User: What is the target, and where does the antibody sit on it?

Model: It is a DUF1904 domain-containing protein from an unclassified Catenovulum, possibly just one domain of it. The site is mostly helical and mixes charged, polar and nonpolar side chains. All structures and outcomes here are computed, with each effect judged from a modelled interface rather than measured.

User: The target sequence is MPHLRLYAVSEAVAETLSETLLPELAQLTQSPLEDYNIQLIQSQFYQAGQKSQGNPQVEVLWFERALHIQNKCAKAITNALLPYYENTDIQVAFTVIGHKQYYINGEHF

The starting antibody Fv is VH: EVQLVQSGAEVKKPGASVKVSCKASGYSFTSSDIYWVRQAPGQGLEWIGEIDPQDGYTNFNEKFKSRATLTVDTSTSTAYLELSSLRSEDTAVYYCARYYYVYYWGQGTLVTVSS VL: DIQMTQSPSSLSASVGDRVTITCKASQNIRMVLAWFQQKPGKAPKGLIRSARILESGVPSRFSGSGSGTDFTLTISSLQPEDFATYYCQQYWSDYYTFGQGTKVEIK

This is the structural model for those sequences.
Amino acid sequence: MPHLRLYAVSEAVAETLSETLLPELAQLTQSPLEDYNIQLIQSQFYQAGQKSQGNPQVEVLWFERALHIQNKCAKAITNALLPYYENTDIQVAFTVIGHKQYYINGEHF
Amino acid sequence: EVQLVQSGAEVKKPGASVKVSCKASGYSFTSSDIYWVRQAPGQGLEWIGEIDPQDGYTNFNEKFKSRATLTVDTSTSTAYLELSSLRSEDTAVYYCARYYYVYYWGQGTLVTVSS
Amino acid sequence: DIQMTQSPSSLSASVGDRVTITCKASQNIRMVLAWFQQKPGKAPKGLIRSARILESGVPSRFSGSGSGTDFTLTISSLQPEDFATYYCQQYWSDYYTFGQGTKVEIK
């Protein structure tokens, strides 16, 4: 962990971010790069009774960090997506998971 | 249009301080970090530090940490670099920059330190 | 500190030439590297971030490659406006360092 869930982002962009954005986030959090992954979430958006395109959204599931680190991560994610989604609202949300709520092979942190 | 407009050139004596301003316009000031870079005449680029206008958090090149102060005034969308205890080797063009998927640079501020 | 070493320090080339500039990091910086262009009397201009991603508005003749410690900036067909000094910069560490620069001059 961290896990990045990407919504309304193309497969090609997700692949690029896995090589470019994840190393930057690992540096910002002082965490091993191998702990990071991108999960591309296929989704359909609806608005006013019709299908819509939605805005790019990234949900970061992680152990809590200091606010300044979270701010830098949010800005890094936004900067990585903007070249592909200009004139959109890039949405970034953080979901904090407690150490005892995250298990690997049956053992929590 | 994104613009970073810096204060004018300064001439200082060794031991003095200088404060360079960087006024931002054309974007939400708190959405991007402000970076400071300098370039001595005929030399390469040297990173001084950065400030996050959203929370005031700063990060410095260790070389400057004891002499440099970075601040922001969000009400005027202005960032400031103050460098104290100036020496002749501090003579340089000082740049502010922001990164928002591309770099936007100020025009530079020449600071000359001479006796 | 992470030192960034560029090669060559300068080069002479003609319009239409393929130009290659290298940048070597003193330690593994993954792909966390940017390239900048600077003309005399002007502020630097961003070209490439994350080793290979062109910044908006940068011509497709520019490309970046590499990871780890060895990085390359390539100009596939040099144009008159490309005569400038080029800098690499790592931003892997908490502080950023630039290469010493590579000056591209007209032959």
């Amino acid at each position: 962990m961290p896990h990045l869930r990407l919504y309304a982002v193309s497969e090609a962009v997700a692949e690029t971010l896995s090589e470019t954005l994840l190393p930057e986030l690992a540096q910002l959090t002082q965490s091993p790069l191998e702990d990071y992954n991108i999960q591309l979430i296929q989704s359909q958006f609806y608005q006013a009774g019709q299908k819509s395109q939605g805005n790019p959204q990234v949900e970061v599931l992680w152990f809590e960090r200091a606010l300044h680190i979270q701010n830098k991560c949010a800005k890094a994610i936004t900067n990585a997506l903007l070249p592909y989604y200009e004139n959109t609202d890039i949405q970034v949300a953080f979901t904090v998971i407690g150490h005892k709520q995250y298990y690997i092979n049956g053992e929590h942190f | 249009e994104v613009q970073l407009v810096q204060s004018g050139a300064e001439v200082k004596k060794p031991g003095a301080s200088v404060k360079v301003s960087c006024k931002a316009s054309g974007y939400s000031f708190t959405s991007s970090d402000i970076y400071w870079v300098r370039q001595a005449p005929g030399q390469g680029l040297e990173w001084i530090g950065e400030i996050d206008p959203q929370d005031g958090y700063t990060n410095f090149n260790e070389k400057f940490k004891s002499r440099a102060t970075l601040t922001v005034d969000t009400s005027t969308s202005t960032a400031y670099l103050e460098l104290s205890s100036l020496r002749s080797e501090d003579t340089a063009v000082y740049y502010c920059a922001r990164y928002y998927y591309v770099y936007y640079w100020g025009q530079g501020t020449l600071v000359t330190v001479s006796s | 500190d992470i030192q960034m070493t560029q090669s060559p320090s300068s080069l002479s080339a003609s319009v239409g030439d393929r130009v290659t500039i290298t940048c070597k990091a003193s330690q593994n910086i993954r792909m966390v590297l940017a390239w900048f262009q600077q003309k005399p009397g002007k502020a630097p201009k961003g070209l490439i971030r994350s080793a290979r991603i062109l910044e908006s508005g940068v011509p497709s003749r520019f490309s970046g490659s590499g990871s780890g410690t060895d990085f390359t900036l390539t100009i596939s067909s040099l144009q008159p406006e490309d005569f400038a000094t080029y800098y690499c910069q790592q931003y892997w560490s908490d502080y950023y360092t630039f290469g010493q620069g590579t000056k591209v001059e007209i032959k």

Numbering is sequential along each chain, and residues not marked heavy or light are the target's. Heavy Gln54, in CDR-H2, grazes Asn71 and Lys75. How would heavy Gln54Leu fare against the parent sequence, meaning the best design so far?

Model: Likely far worse. The model finds no reliable placement for the variant, and such light original contacts do not explain why.

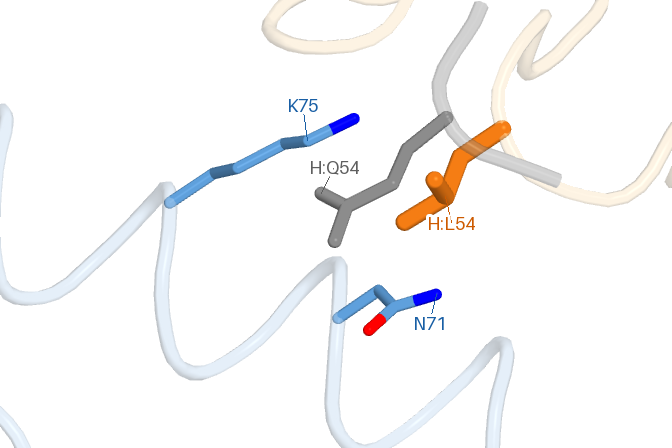
Heavy Gln54Leu beside Asn71 and Lys75, with the old side chain gray, the new one orange and target residues blue. Only one of the repeated predictions is pictured each time, with dashes for its possible hydrogen bonds; some don't hold up in repeat predictions, and the text doesn't count them.

User: Light Arg30, in CDR-L1, rests against Pro23. Does light Arg30Tyr enhance binding?

Model: Yes, it is predicted to, and it joins the parent sequence. The tyrosine covers Pro23 and reaches Leu33, a nonpolar patch that plausibly suits a ring better than a charge. Light Trp92 also gains Pro23 and heavy Tyr101 gains Glu86, although backbone hydrogen bonds to Gln27 and the contact between light Ile53 and Thr20 disappear.

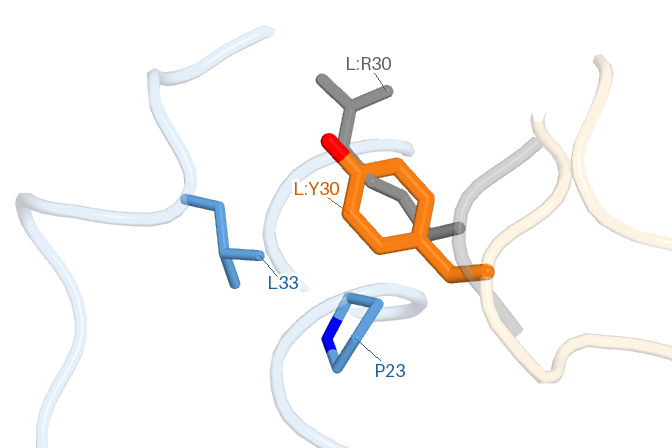
Light Arg30Tyr with Pro23 and Leu33.

User: Heavy Glu50 forms a salt bridge with Lys72. How do you rate heavy Glu50Asn?

Model: Very harmful, most likely, with no dependable docking. Asparagine is shorter and neutral, so it probably cannot replace the acid's pairing with the lysine.

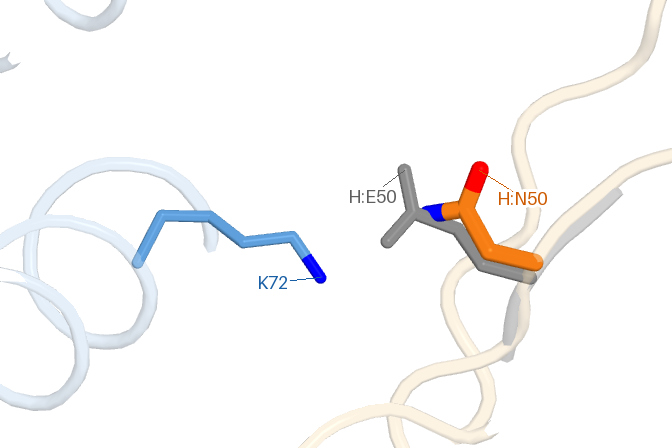
Heavy Glu50Asn with Lys72.

User: Heavy Val102 has no steady contact, while light Trp92 lies against Pro23 and Gln27. How would heavy Val102Pro/light Trp92Phe fare?

Model: Likely better, and both mutations are carried forward. Phenylalanine keeps the same partners, and proline stays off the target. Light Val32 picks up Glu24, while heavy Tyr99 leaves Asn79 and light Met31 leaves Glu19. Proline may stiffen CDR-H3, or the smaller ring may fit more easily, but their contributions cannot be separated.

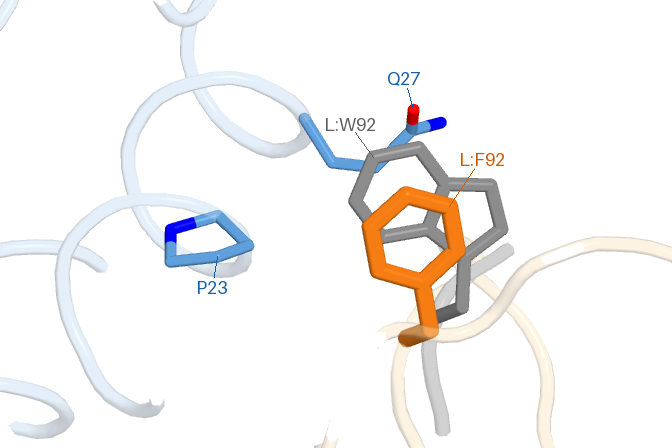
Light Trp92Phe with Pro23 and Gln27.

User: Light Tyr30 covers Pro23 and Leu33, and light Ile53 now touches Pro83. Is binding enhanced by light Tyr30Glu/Ile53Asn?

Model: No, it is predicted to fall sharply, and no convincing complex emerges. Both mutations put polar groups against nonpolar surface, and the glutamate may also be repelled by nearby Glu19. Either could be responsible.

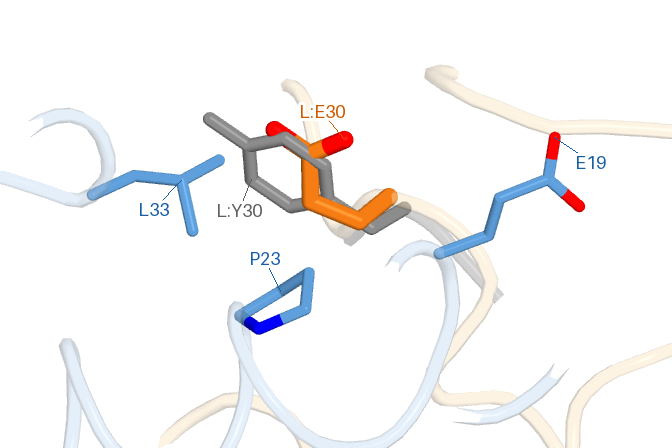
Light Tyr30Glu with Glu19, Pro23 and Leu33.

User: Heavy Ser32 brushes Lys75, and heavy Asp52 makes a salt bridge to it. What is your rating of heavy Ser32Arg/Asp52Ile?

Model: Very harmful, most likely. The model cannot settle on a binding mode. Removing an acid and adding a positive charge beside the same lysine probably makes its surroundings unfavorable.

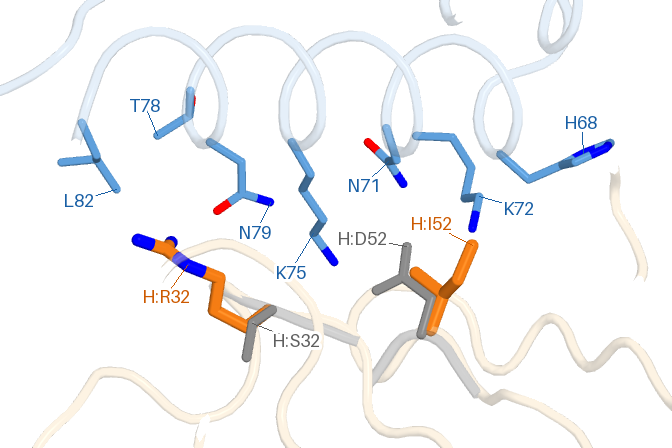
Heavy Ser32Arg/Asp52Ile laid onto the parent's pose, near His68, Asn71, Lys72 and Lys75.

User: Heavy Asp33 pairs with Lys72 and Lys75. Light Tyr30 covers Pro23 and Leu33, light Val32 touches Glu24, and light Arg52 bonds to Thr16 and Glu19. How would heavy Asp33Asn/light Tyr30Asn/Val32Ala/Arg52Lys compare?

Model: Likely far worse. Heavy Asn33 offers only a hydrogen bond to Lys75, light Asn30 misses Leu33, and light Ala32 loses steady contact. Light Lys52 keeps Glu19 but not Thr16. A new salt bridge from light Asp94 to Lys72 apparently cannot offset the combined loss of charge and packing.

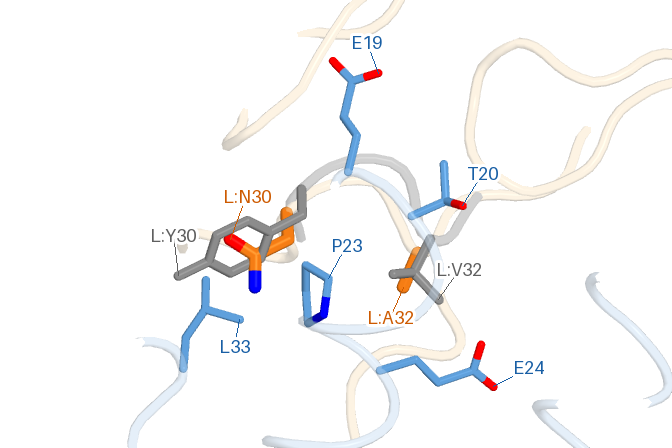
Light Tyr30Asn/Val32Ala with Glu19, Thr20, Pro23, Glu24 and Leu33.

User: Heavy Ser31 skims Lys75, and heavy Tyr99 has no steady partner. Light Arg49, in the framework, skims Asn79 and Pro83, while light Phe92 meets Pro23 and Gln27. Does heavy Ser31Asn/Tyr99Trp/light Arg49Lys/Phe92Ala enhance binding?

Model: No, predicted binding is diminished. Light Lys49 gains a salt bridge to Glu24 and contact with Asn79, and the heavy mutations add no contacts. Light Ala92 keeps Gln27 but loses Pro23, and heavy Tyr101 slips off Glu86. The missing ring is a plausible cost, though it is not isolated.

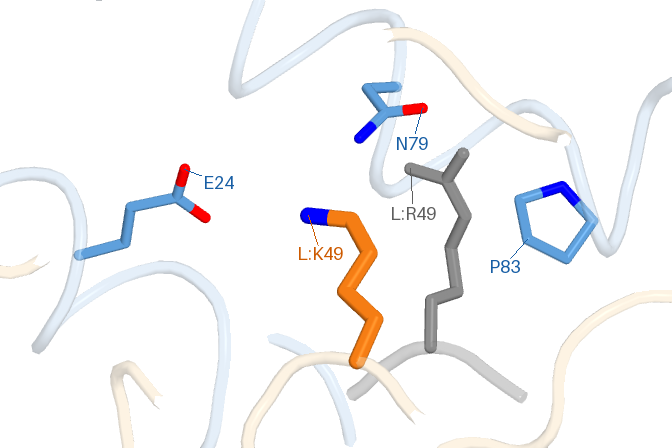
Light Arg49Lys with Glu24, Asn79 and Pro83.

User: Heavy Ser32 brushes Lys75, heavy Gln54 now hydrogen-bonds to Asn71, heavy Tyr100 lies on Thr78 and Leu82, and light Tyr91 touches Glu24. How do you rate heavy Ser32Ala/Gln54Leu/Tyr100Gln/light Tyr91Trp?

Model: Beneficial, most likely, and this variant becomes the parent sequence. Heavy Leu54 nestles against Asn71 and Lys75, heavy Gln100 keeps Leu82, heavy Ala32 remains marginal, and light Trp91 has no steady contact. Hydrogen bonds appear from heavy Tyr57 to His68, heavy Tyr99 to Glu24 and heavy Tyr103 to Asn79, suggesting a subtle reseating. No single mutation earns the credit. Heavy Gln54Leu alone fares badly in the starting antibody, so its effect seems to depend on context.

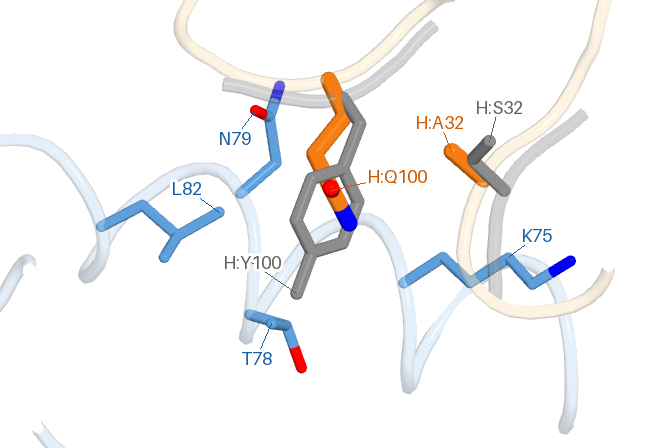
Heavy Ser32Ala/Tyr100Gln with Lys75, Thr78, Asn79 and Leu82.

User: Heavy Asp33 pairs with Lys72 and Lys75, and light Arg49 now leans on Asn79 and bonds to its backbone. How would heavy Asp33Ser/light Arg49Lys fare?

Model: Likely on par with the parent sequence, which stays. Heavy Ser33 merely grazes Lys75, and light Lys49 only skirts Asn79, Ala80 and Pro83. The contacts do not explain why this costs so little, though the neighboring acids may suffice for the lysines.

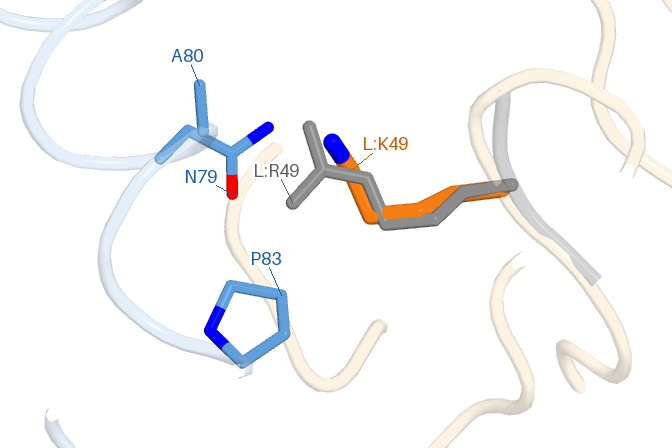
Light Arg49Lys with Asn79, Ala80 and Pro83.

User: Heavy Gln100 touches Leu82. Heavy Tyr101 lies across Leu82, Pro83 and Glu86, hydrogen-bonding to Glu86 and, through its backbone, to Asn79. Is binding enhanced by heavy Gln100Asp/Tyr101Phe?

Model: No, it is expected to drop steeply. The aspartate hardly reaches Asn79 or Leu82. The phenylalanine keeps Leu82 and Pro83 but loses Glu86 and the Asn79 bond. Both the missing hydroxyl and a charge beside nonpolar Leu82 could contribute.

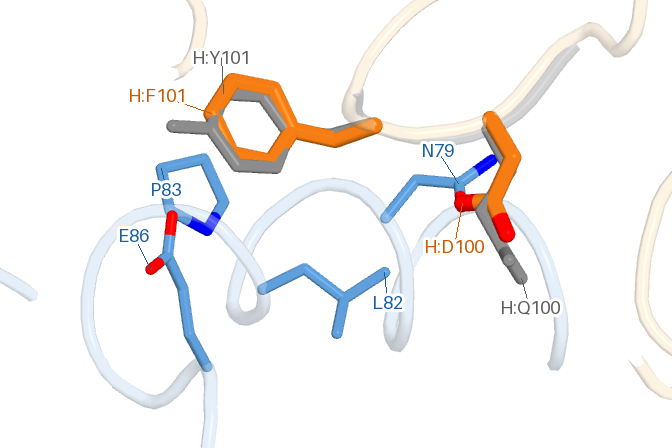
Heavy Gln100Asp/Tyr101Phe with Asn79, Leu82, Pro83 and Glu86.

User: Heavy Leu54 sits against Asn71 and Lys75, and heavy Tyr99 hydrogen-bonds to Glu24. What is your rating of heavy Leu54Arg/Tyr99Asp?

Model: Harmful, most likely. The arginine finds no steady partner, perhaps because Lys75 repels it. The aspartate gives up Glu24, a fellow acid, and makes a backbone hydrogen bond to Asn79, which seems insufficient compensation.

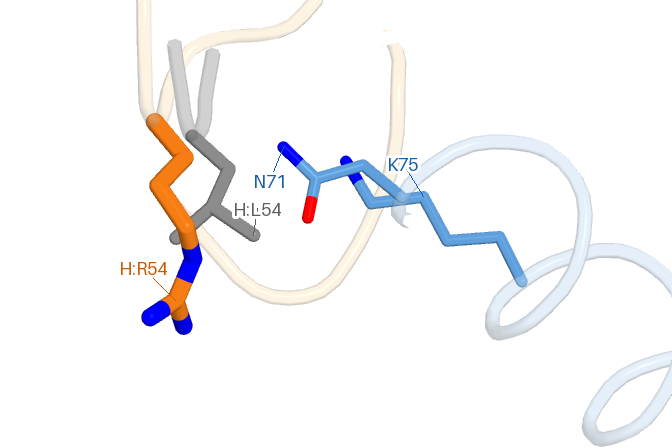
Heavy Leu54Arg with Asn71 and Lys75.

User: Light Arg52 has a salt bridge to Glu19. How would light Arg52Phe compare?

Model: Likely about the same, so the parent sequence stays. The ring settles against Thr16, and heavy Tyr57 loses its hydrogen bond to His68. The Glu19 bridge appears dispensable, perhaps because it is exposed to water or because the new packing replaces it.

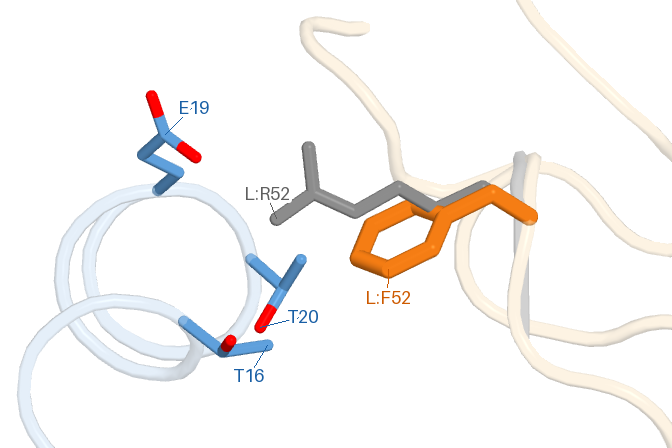
Light Arg52Phe with Thr16, Glu19 and Thr20.

User: Heavy Ala32 and heavy Pro53 graze Lys75, heavy Leu54 meets Asn71 and Lys75, and heavy Tyr101 spans Asn79, Leu82, Pro83 and Glu86. Does heavy Ala32Asp/Pro53Tyr/Leu54Thr/Tyr101His enhance binding?

Model: No, the prediction is far weaker binding. The aspartate stays marginal, the new tyrosine has no steady contact, and the threonine hydrogen-bonds to Asn71. Histidine retains Asn79 and Leu82 but misses Pro83 and Glu86. Heavy Asp52 also trades its Lys75 salt bridge for contact with His68, so a shifted CDR-H2 may share the blame.

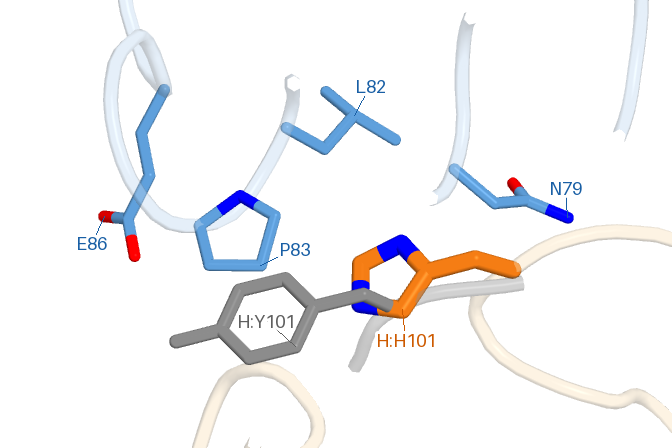
Heavy Tyr101His with Asn79, Leu82, Pro83 and Glu86.

User: Heavy Leu54 and heavy Tyr101 have those same partners. Light Val32 skims Thr20 and Pro23, and light Ser93 skims Gln27. How do you rate heavy Leu54Gln/Tyr101Val/light Val32Ile/Ser93Tyr?

Model: Harmful, most likely. The glutamine bonds to Asn71 but leaves Lys75, the isoleucine reaches Glu24, and light Tyr93 stays marginal. Heavy Val101 holds Asn79, Leu82 and Pro83 but not Glu86, again hinting that tyrosine's reach matters.

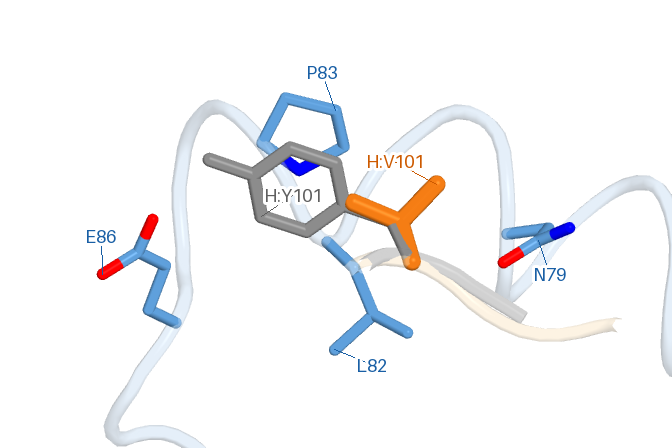
Heavy Tyr101Val with Asn79, Leu82, Pro83 and Glu86.

User: Heavy Asp33 pairs with Lys72 and Lys75, heavy Asp52 with Lys75, and heavy Tyr57 rests on and bonds to His68. Light Ser93 brushes Gln27. How would heavy Asp33Tyr/Asp52Leu/Tyr57Ile/light Ser93Thr fare?

Model: Likely far worse, with no credible placement. Replacing both acids with bulky neutral groups probably leaves Lys75 without a countercharge, and isoleucine cannot supply the side-chain bond to His68.

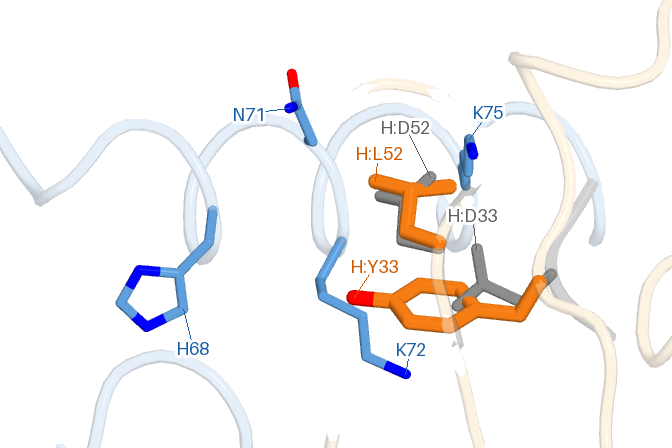
Heavy Asp33Tyr/Asp52Leu laid onto the parent's pose, near His68, Asn71, Lys72 and Lys75.

User: Heavy Tyr101 spans Asn79, Leu82, Pro83 and Glu86, and light Tyr30 covers Pro23 and Leu33. Is binding enhanced by heavy Tyr101Arg/light Tyr30Val?

Model: No, it is predicted to be greatly diminished, and the docking becomes unreliable. Arginine could in principle pair with Glu86, but losing rings from both nonpolar patches probably outweighs that.

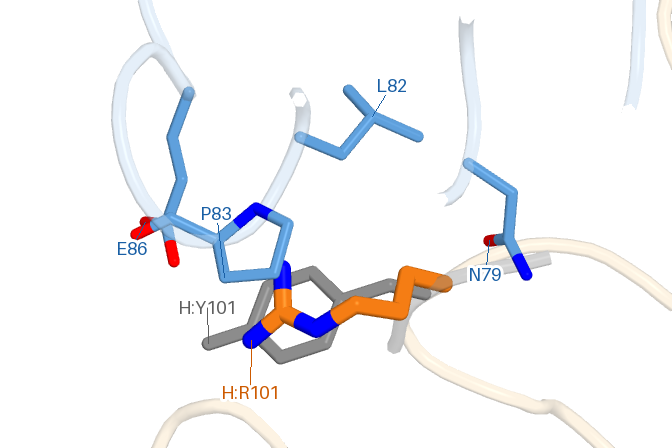
Heavy Tyr101Arg with Asn79, Leu82, Pro83 and Glu86.

User: Which design comes out best?

Model: The one with heavy Ser32Ala/Gln54Leu/Tyr100Gln/Val102Pro and light Arg30Tyr/Tyr91Trp/Trp92Phe. It is predicted to bind far better than the start, with a confidently modelled interface.

Its sequence is VH: EVQLVQSGAEVKKPGASVKVSCKASGYSFTSADIYWVRQAPGQGLEWIGEIDPLDGYTNFNEKFKSRATLTVDTSTSTAYLELSSLRSEDTAVYYCARYQYPYYWGQGTLVTVSS VL: DIQMTQSPSSLSASVGDRVTITCKASQNIYMVLAWFQQKPGKAPKGLIRSARILESGVPSRFSGSGSGTDFTLTISSLQPEDFATYYCQQWFSDYYTFGQGTKVEIK

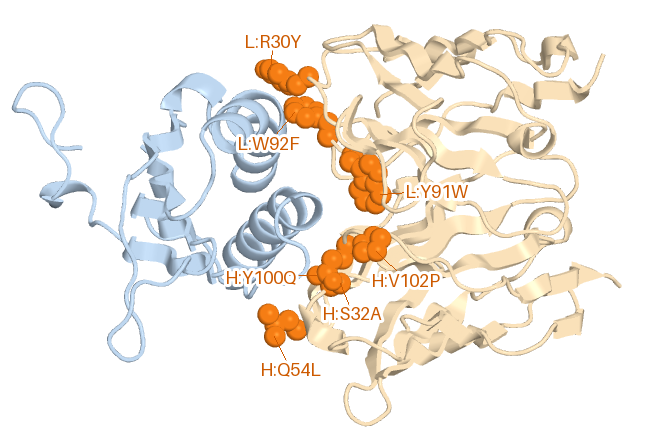
The final complex, with the target pale blue, the binder pale orange and side chains that differ from the start as orange spheres.

User: What does this target want from a binder?

Model: The predictions favor acids facing Lys72 and Lys75, especially heavy Glu50 and probably heavy Asp52, while heavy Asp33 can give way to serine in at least one setting. They favor tyrosine at light 30, over Pro23 and Leu33, and at heavy 101, over Leu82 and Pro83 with a bond to Glu86. Every variant replacing either tyrosine fares worse, though always alongside other mutations.

Supporting contacts come from a ring at light 92 beside Gln27, hydrogen bonds to Glu24, His68, Asn71 and Asn79, and, in the right context, leucine at heavy 54. Light 52 accepts either arginine or phenylalanine. The predictions argue against stripping the acid cluster, adding positive charge near Lys75, or putting small or charged side chains on the nonpolar patches.